Reading a small binder's interface with dUTP diphosphatase

The binder covers a surface of dUTP diphosphatase made mostly of strands and loops, where leucines and valines lie among polar side chains and exposed backbone. It is a 73-residue minibinder with three helices.

Target sequence: MKNINYVSPYVLEKGRESDSGYDLRFQSIKDKEVNTIGCLETVLIHTGLYLELPDDIEVQVRPKSSLSSKGLLVHFGTVDSGYRGEVLVAMTNLNNGEVEFEDNRKIAQIVFSKKTDVELDKVEVINKETDRGEGGFGSTGKF

Starting binder: QALEEFYNYLKTNFGMNDEQADEVMQRLRRLLKERLEKDGGSLSEEAFERFVAQFEERMARVYEELNRRFRRQ

Predicted complex (target, then binder):
């Protein structure tokens, strides 16, 4: 089990015990007056979260379906292991009116993933001796 | 076609199924229709396509900036 250091004004908690995603929460910024999203605007939302990721771990920012159904869209994002800035969330408001967030409102989730590095070798011909071979594009059990 | 492109953008970048993406498209259409009716106008398909194309461009610009930050060392 890996230990990952983080700084945040809140404790990172999973959305559900079986989930791999942790809830991100909105945090207002003292010198900024942006705690709202205008109708049809897309803005960067602050979370107050900073992560110290190991080289082999990346983080994916993902939407929450409950917000999407309410017209608050969160873009997917991938936080590389070397990123040490604040984890921001790009959010779009589709409601007919301004939406205001209170501190600690859940606005997205993050998922920790192990990075898999591969080396790719370009070849002229591949080995096609598999169950699918060249027939995989339409010869499978679709019928 | 701007509407199909945005529909696919929603499914790809927000993890939506068809029903969820349809709901978003309907919501946008209602919002734009309401705005045009304030000025005594009506919503044409051309106006909606231009709106959606511009809307997607603005969303994508913010997302691309954020994604670029996340990938820097």
């Amino acid at each position: 089990m890996k230990n990952i250091n983080y700084v945040s004004p809140y404790v990172l908690e999973k959305g559900r015990e079986s989930d791999s995603g942790y809830d991100l929460r909105f945090q207002s910024i003292k010198d900024k007056e942006v705690n709202t999203i205008g109708c049809l605007e897309t803005v960067l939302i602050h979370t107050g979260l900073y992560l110290e990721l190991p080289d082999d771990i990346e983080v994916q920012v993902r939407p929450k379906s409950s917000l999407s159904s309410k017209g608050l869209l969160v873009h997917f994002g991938t936080v590389d292991s070397g990123y040490r800035g604040e984890v921001l969330v790009a959010m779009t408001n589709l409601n007919n009116g301004e939406v205001e967030f209170e501190d600690n409102r859940k606005i997205a989730q993050i998922v920790f993933s192990k990075k898999t590095d591969v080396e790719l070798d370009k070849v002229e011909v591949i080995n096609k001796e598999t169950d699918r071979g060249e027939g995989g594009f339409g010869s499978t059990g679709k019928f | 076609q701007a509407l199909e492109e945005f529909y696919n953008y929603l499914k790809t970048n927000f993890g939506m199924n068809d029903e969820q993406a349809d709901e978003v498209m309907q919501r946008l259409r209602r919002l734009l229709k309401e705005r045009l009716e304030k000025d005594g106008g009506s919503l044409s398909e051309e106006a909606f396509e231009r709106f959606v194309a511009q809307f997607e461009e603005r969303m994508a610009r913010v997302y691309e900036e954020l994604n670029r930050r996340f990938r820097r060392q």

All structures and outcomes here are computed predictions, not measurements. Each mutant is built on the running best, initially the starting binder, and compared with it. Changes are always in the binder.

Problem. In helix 2, Leu31 packs against target Leu40, Asn95 and Asn96, and Glu34 hydrogen-bonds to Asn96. True or false: Leu31→Gln/Glu34→Asp strengthens predicted binding.

Solution. False; predicted binding gets much weaker, and both changes are dropped. Gln31 still meets target Leu40 and hydrogen-bonds to Asn96 and the Leu94 backbone, but the shorter Asp34 makes no lasting contact. Binder Asn13 loses its backbone hydrogen bond to target Phe76, and binder Arg27 leaves Leu94. The new polar bonds apparently cannot cover these losses.

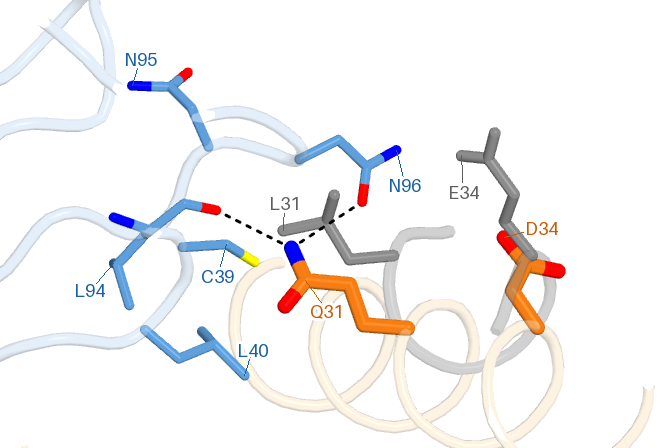
Leu31→Gln/Glu34→Asp near target Leu40, Leu94 and Asn96, with old side chains gray, new ones orange and target residues blue. In every panel, a dashed line is a polar contact in that particular model; the description keeps to bonds found in a majority of the models.

Problem. At the end of helix 3, Arg69 grazes target Leu44, Tyr83 and Leu88. Phe70 lies against target Thr78, Val79, Tyr83 and Val87, with a backbone hydrogen bond to Asp80. Does Arg69→Ile/Phe70→Met strengthen the binder's modelled hold?

Solution. Yes, it strengthens predicted binding, and both changes enter the running best. Ile69 settles against target Tyr83 and Leu88, and Met70 against Val79, Tyr83, Val87 and Leu88. This greasy patch probably suits a branched hydrocarbon and a flexible methionine, though neither can be credited alone.

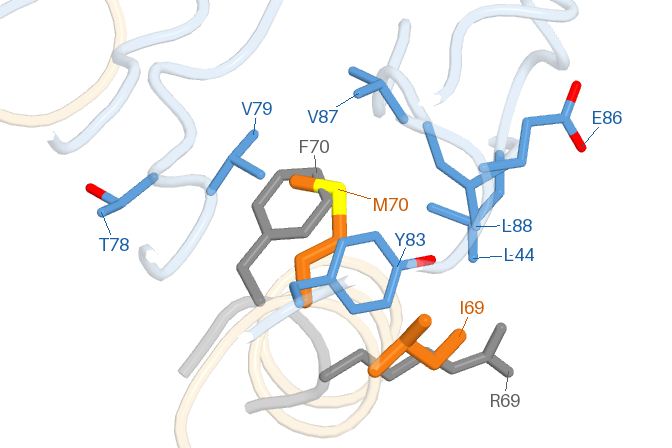
Arg69→Ile/Phe70→Met beside target Val79, Tyr83, Val87 and Leu88.

Problem. In helix 3, Arg58 only brushes target Leu40, while Tyr63 rests on target His75. If I introduce Arg58→Leu/Tyr63→Ser, does predicted binding go down?

Solution. Yes, it drops sharply, and the running best stands. The mutant cannot be placed reliably on the target, so its contacts are unknown. Losing the ring beside His75 is a plausible cause, but Leu58 may share the blame.

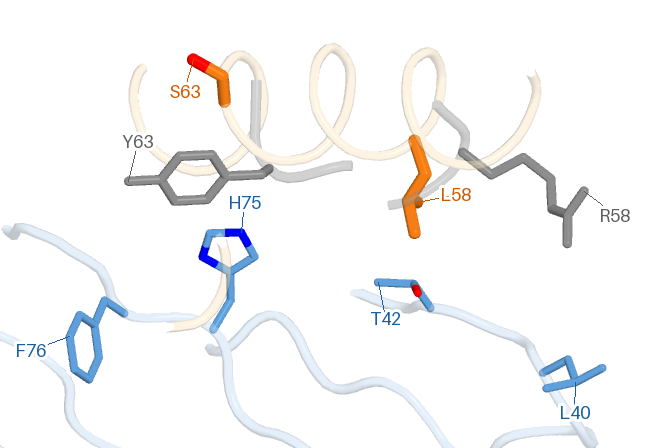
Arg58→Leu/Tyr63→Ser laid onto the earlier design's pose, near target Leu40, Thr42, His75 and Phe76.

Problem. Arg35 in helix 2 skims target Cys39 and Leu40, and Phe55 in helix 3 presses on target Leu40, Thr92 and Leu94. Judge the Arg35→Tyr/Phe55→Met mutant: does computed binding drop?

Solution. Yes, the prediction falls a long way, and neither change is kept. Tyr35 finds no stable partner, and Met55 retains only target Leu40. A broad ring may bridge this patch in a way that a slender methionine cannot.

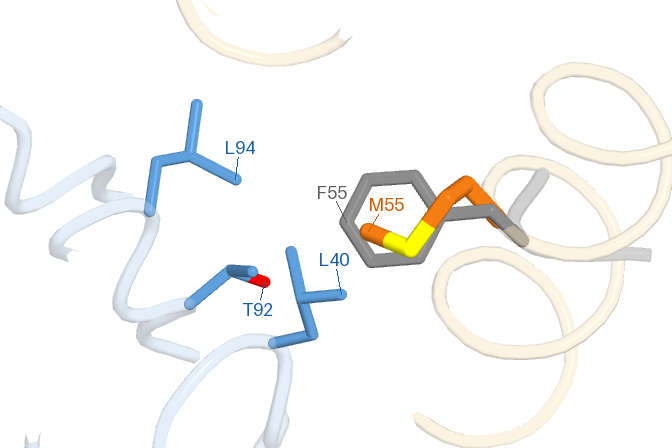
Phe55→Met beside target Leu40, Thr92 and Leu94.

Problem. Leu28, in helix 2, makes only glancing contact with target Leu40 and Leu94. Good or bad for predicted binding: Leu28→Ala?

Solution. Bad, by a wide margin, so Leu28 stays. Ala28 just grazes target Leu94. Binder Val24 gains target Leu73, binder Arg27 reaches Gly71 and the Ser69 backbone, and binder Tyr9 loses a hydrogen bond to target His75. These shifts suggest that Leu28 helps position the helices, a role its light target contact conceals.

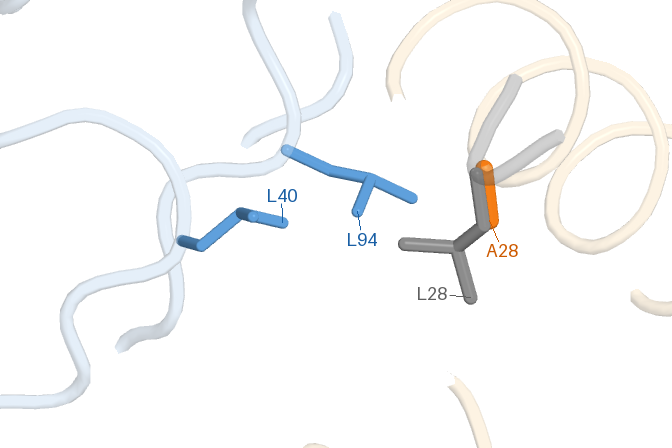
Leu28→Ala near target Leu40 and Leu94.

Problem. Leu31 now sits against target Cys39, Leu40 and Asn96, and Arg72 in the tail lightly touches target Asp80. How is Leu31→Ser/Arg72→Glu predicted to fare against the running best?

Solution. It fares worse and is set aside. Ser31 keeps only target Asn96, and Glu72 has no regular contact. Binder Leu28 closes onto target Leu40, but Asn13 loses its backbone bond to target Phe76. Both polar replacements for Leu31 have lost ground, suggesting a need for nonpolar bulk, although each came with a second change.

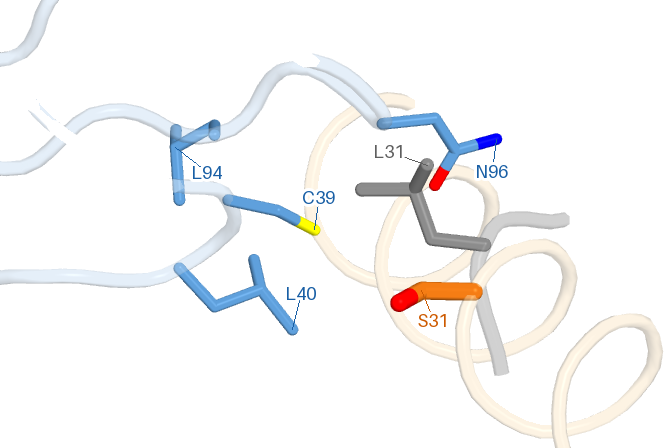
Leu31→Ser near target Cys39, Leu40, Leu94 and Asn96.

Problem. Phe14 in helix 1 lies across target Leu73, Val74 and His75, while Arg71 in the tail brushes target Thr78 and Asp80. True or false: Phe14→Arg/Arg71→Asn strengthens modelled binding.

Solution. False; predicted binding weakens, and the mutant is discarded. Asn71 touches the same residues just as lightly. Arg14 moves to target Phe76 and brings its positive charge near target Arg62. Helix 3 gains packing on target Thr42 and Val43, but Asn13 loses its backbone bond. Lost ring packing and charge repulsion probably both contribute.

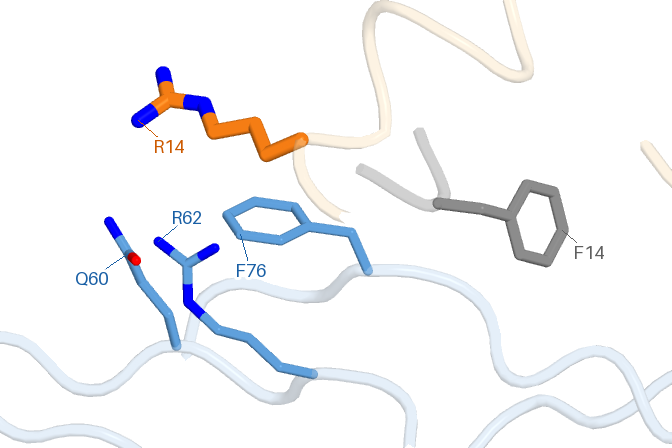
Phe14→Arg with the old binder laid onto the new pose, near target Gln60, Arg62 and Phe76.

Problem. Phe14 covers target Leu73, Val74 and His75, and the binder's last residue, Gln73, has no consistent partner. Does Phe14→Ile/Gln73→Trp strengthen the predicted hold?

Solution. No, computed binding gets much weaker, and neither change survives. Ile14 keeps target Leu73 and His75 but misses Val74, and Trp73 stays unengaged. Binder Met59 gains target Thr42, to no net benefit. Being hydrophobic may not be enough at position 14.

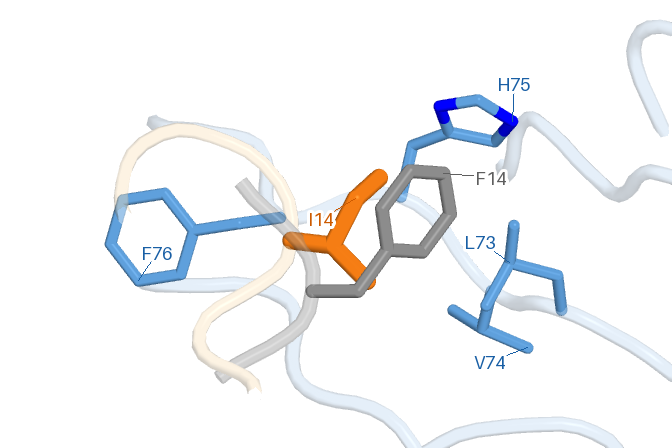
Phe14→Ile beside target Leu73, Val74, His75 and Phe76.

Problem. Asn13 in helix 1 forms a backbone-to-backbone hydrogen bond with target Phe76, and Phe51 in helix 3 leans on target Leu40. If I introduce Asn13→Trp/Phe51→Tyr, does expected binding go down?

Solution. Yes, it drops in the prediction, so both original residues remain. Trp13 preserves the bond and adds packing on target His75, Tyr51 still meets Leu40, and binder Arg71 gains a salt bridge to target Asp80. The contacts do not explain this result.

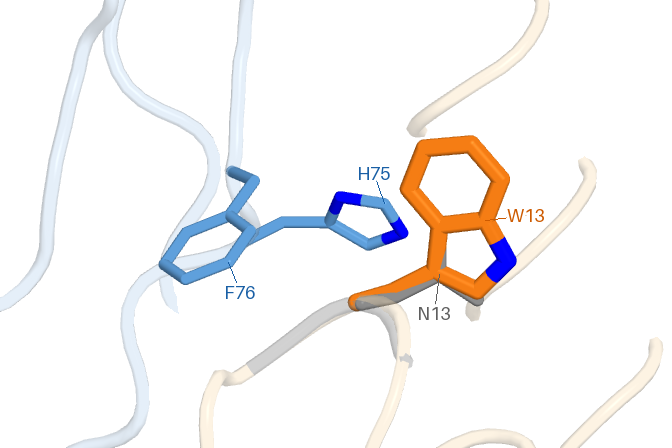
Asn13→Trp next to target His75 and Phe76.

Problem. Tyr63, in helix 3, rests against target His75. Judge the Tyr63→His mutant: does modelled binding drop?

Solution. No, predicted binding climbs, and His63 joins the running best. It keeps the packing on target His75 and hydrogen-bonds to the Phe76 backbone, a bond that tyrosine makes in the starting design but lacks after the changes at 69 and 70. The smaller ring probably places its polar group better.

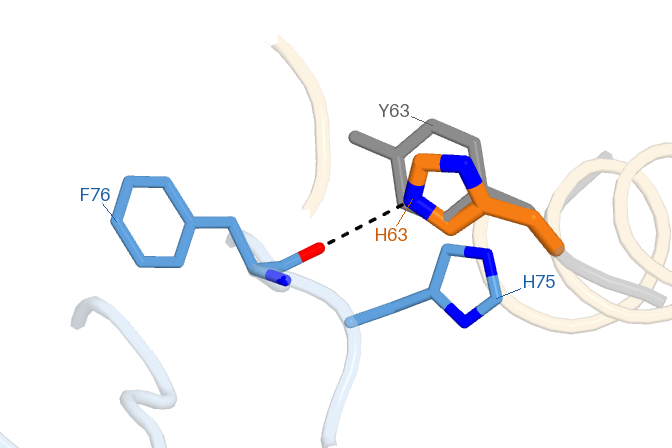
Tyr63→His beside target His75 and Phe76.

Problem. Glu65 in helix 3 forms a salt bridge with target Lys30, sits near the like-charged Asp31 and packs against Leu44. Good or bad for computed binding: Glu65→Lys?

Solution. Neither; the prediction is about level, and Glu65 is retained. Lys65 keeps only the packing on target Leu44. An attraction and a repulsion disappear together and may roughly cancel.

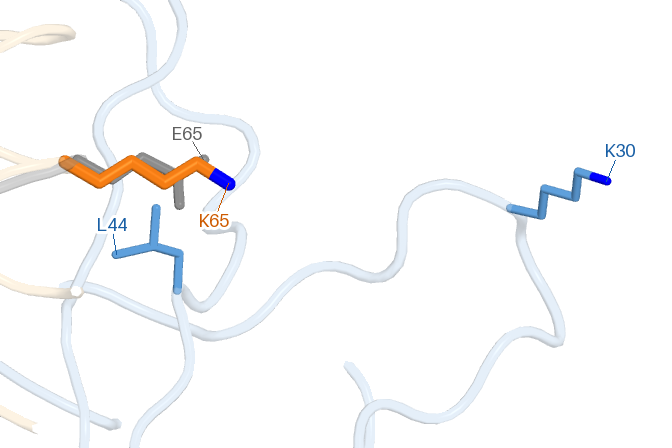
Glu65→Lys near target Lys30 and Leu44.

Problem. The backbone of Arg72, in the tail, now hydrogen-bonds to target Asp80. How is Arg72→Gly predicted to fare against the running best?

Solution. It fares about equally and is not adopted. Gly72 holds no steady contact, so that bond seems to be worth little, as is common at a mobile chain end.

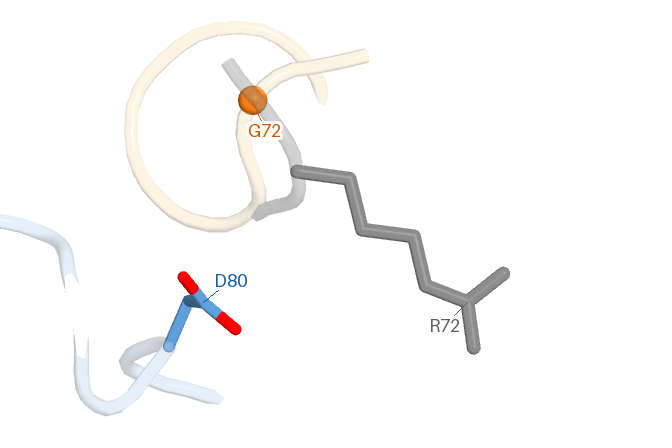
Arg72→Gly near target Asp80.

Problem. Phe14 spans target Leu73, Val74 and His75, while Arg50 in helix 3 has no lasting target contact. True or false: Phe14→Leu/Arg50→Glu strengthens predicted binding.

Solution. False; modelled binding is far weaker, and the running best holds. Glu50 is also out of contact. Leu14 reaches target Leu73 and His75 but not Val74, and binder Tyr9 and His63 both stop packing on His75. The phenyl ring may help organize its neighbours.

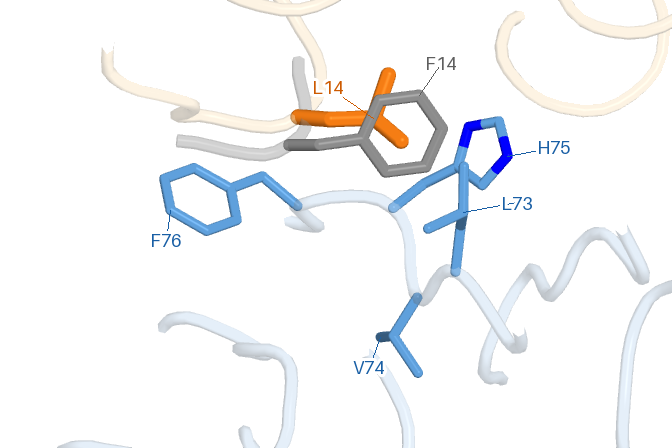
Phe14→Leu beside target Leu73, Val74, His75 and Phe76.

Problem. In helix 3, Met59 packs against target His75 and Thr92, and Glu65 touches target Leu44, pairs with Lys30 and lies near Asp31. Does Met59→Thr/Glu65→Pro strengthen the computed hold?

Solution. No, predicted binding gets far weaker, and both changes are rejected. No trustworthy bound arrangement emerges. Since lysine is tolerated at 65, the lost salt bridge is an unlikely cause. Proline may disrupt the helix, and threonine may be too short to replace methionine.

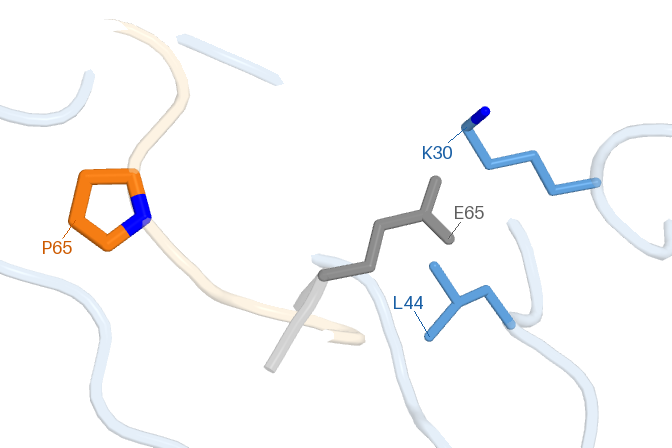
Glu65→Pro laid onto the earlier design's pose, near target Lys30 and Leu44.

Problem. Glu23 in helix 2 has no regular target partner, while Phe14 contacts target Leu73, Val74 and His75. If I introduce Phe14→Leu/Glu23→Asp, does predicted binding go down?

Solution. Yes, it drops steeply, and nothing is carried forward. Asp23 remains unengaged, and Leu14 keeps only target His75. Binder Tyr9 loses its packing there, and binder Arg27 trades target Leu94 and Asn95 for the Ser69 backbone. Suspicion falls on the leucine, though this pair cannot isolate it.

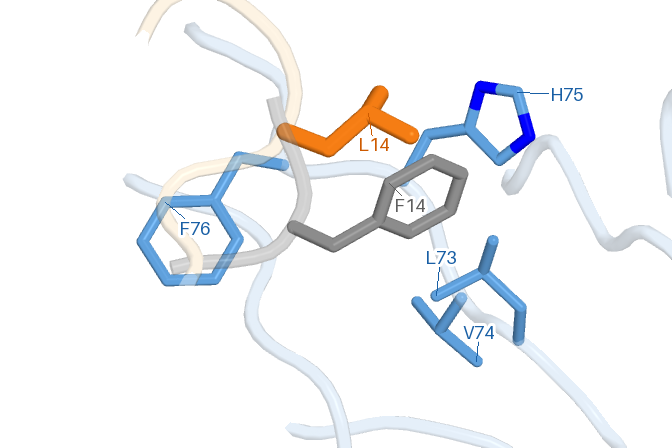
Phe14→Leu with target Leu73, Val74, His75 and Phe76.

Problem. Phe14 packs along target Leu73, Val74 and His75. Judge Phe14→Leu by itself: does computed binding drop?

Solution. Yes, the predicted drop is large, so Phe14 stays. Leu14 misses target Val74, binder Tyr9 loses its hydrogen bond and packing with target His75, and His63 loses its packing there too. This change alone is enough to cause a heavy loss, probably because the flat ring supports the whole cluster around His75.

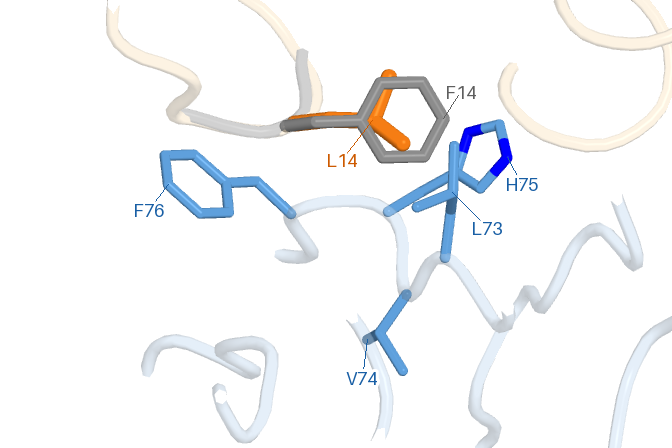
Phe14→Leu as a single change, near target Leu73, Val74, His75 and Phe76.

Problem. Phe14 lies on target Leu73, Val74 and His75, and Met59 on target His75 and Thr92. Good or bad for modelled binding: Phe14→Ser/Met59→His?

Solution. Bad; the prediction is much poorer, and the mutant is dropped. Ser14 merely grazes target Phe76, and His59 keeps His75 but not Thr92. Binder Phe6 and Leu31 pick up contacts, while Val24 and Arg27 leave target Leu94 and Phe51 leaves Leu40. The binder appears to shift, plausibly for want of the ring at 14.

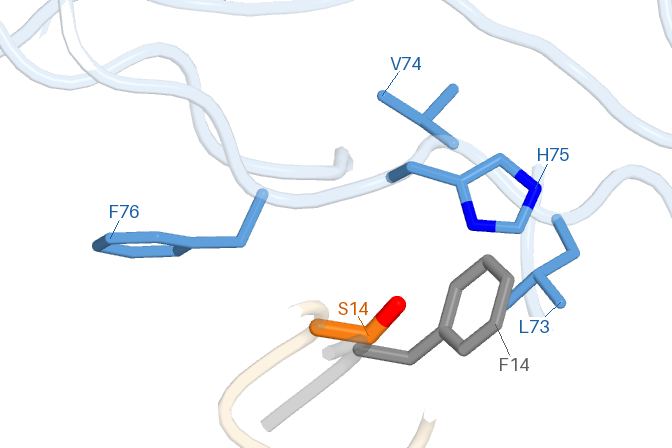
Phe14→Ser near target Leu73, Val74, His75 and Phe76.

The best design overall carries Tyr63→His/Arg69→Ile/Phe70→Met. Its predicted binding is far better than that of the start, and its interface is modelled with confidence.

Final binder: QALEEFYNYLKTNFGMNDEQADEVMQRLRRLLKERLEKDGGSLSEEAFERFVAQFEERMARVHEELNRIMRRQ

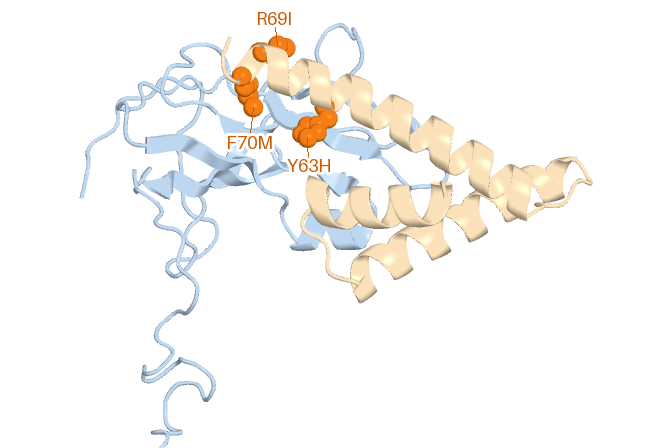
The whole final complex, with the target pale blue, the binder pale orange and side chains that differ from the start as orange spheres.

The predictions favor a binder that surrounds target His75 and its neighbours. Phenylalanine at binder position 14 covers target Leu73 to His75, supported by Tyr9 and Met59. Histidine at 63 supplies both a ring and a hydrogen bond to the target Phe76 backbone, which binder Asn13 also engages.

On either side, the predictions favor nonpolar bulk. Binder Leu31, Phe51 and Phe55 meet the patch around target Leu40 and Leu94, with Leu28 apparently bracing them. Binder Leu66, Ile69 and Met70 together cover target Leu44, Val79, Tyr83, Val87 and Leu88. The charges at binder positions 65 and 72 seem to matter little.

The clearest things to avoid are replacing Phe14, even with leucine, and trimming Leu28 to alanine. Less certainly, because these changes came in pairs, the predictions disfavor polar residues at 31, methionine at 55, serine at 63, proline within helix 3 and positive charge near target Arg62.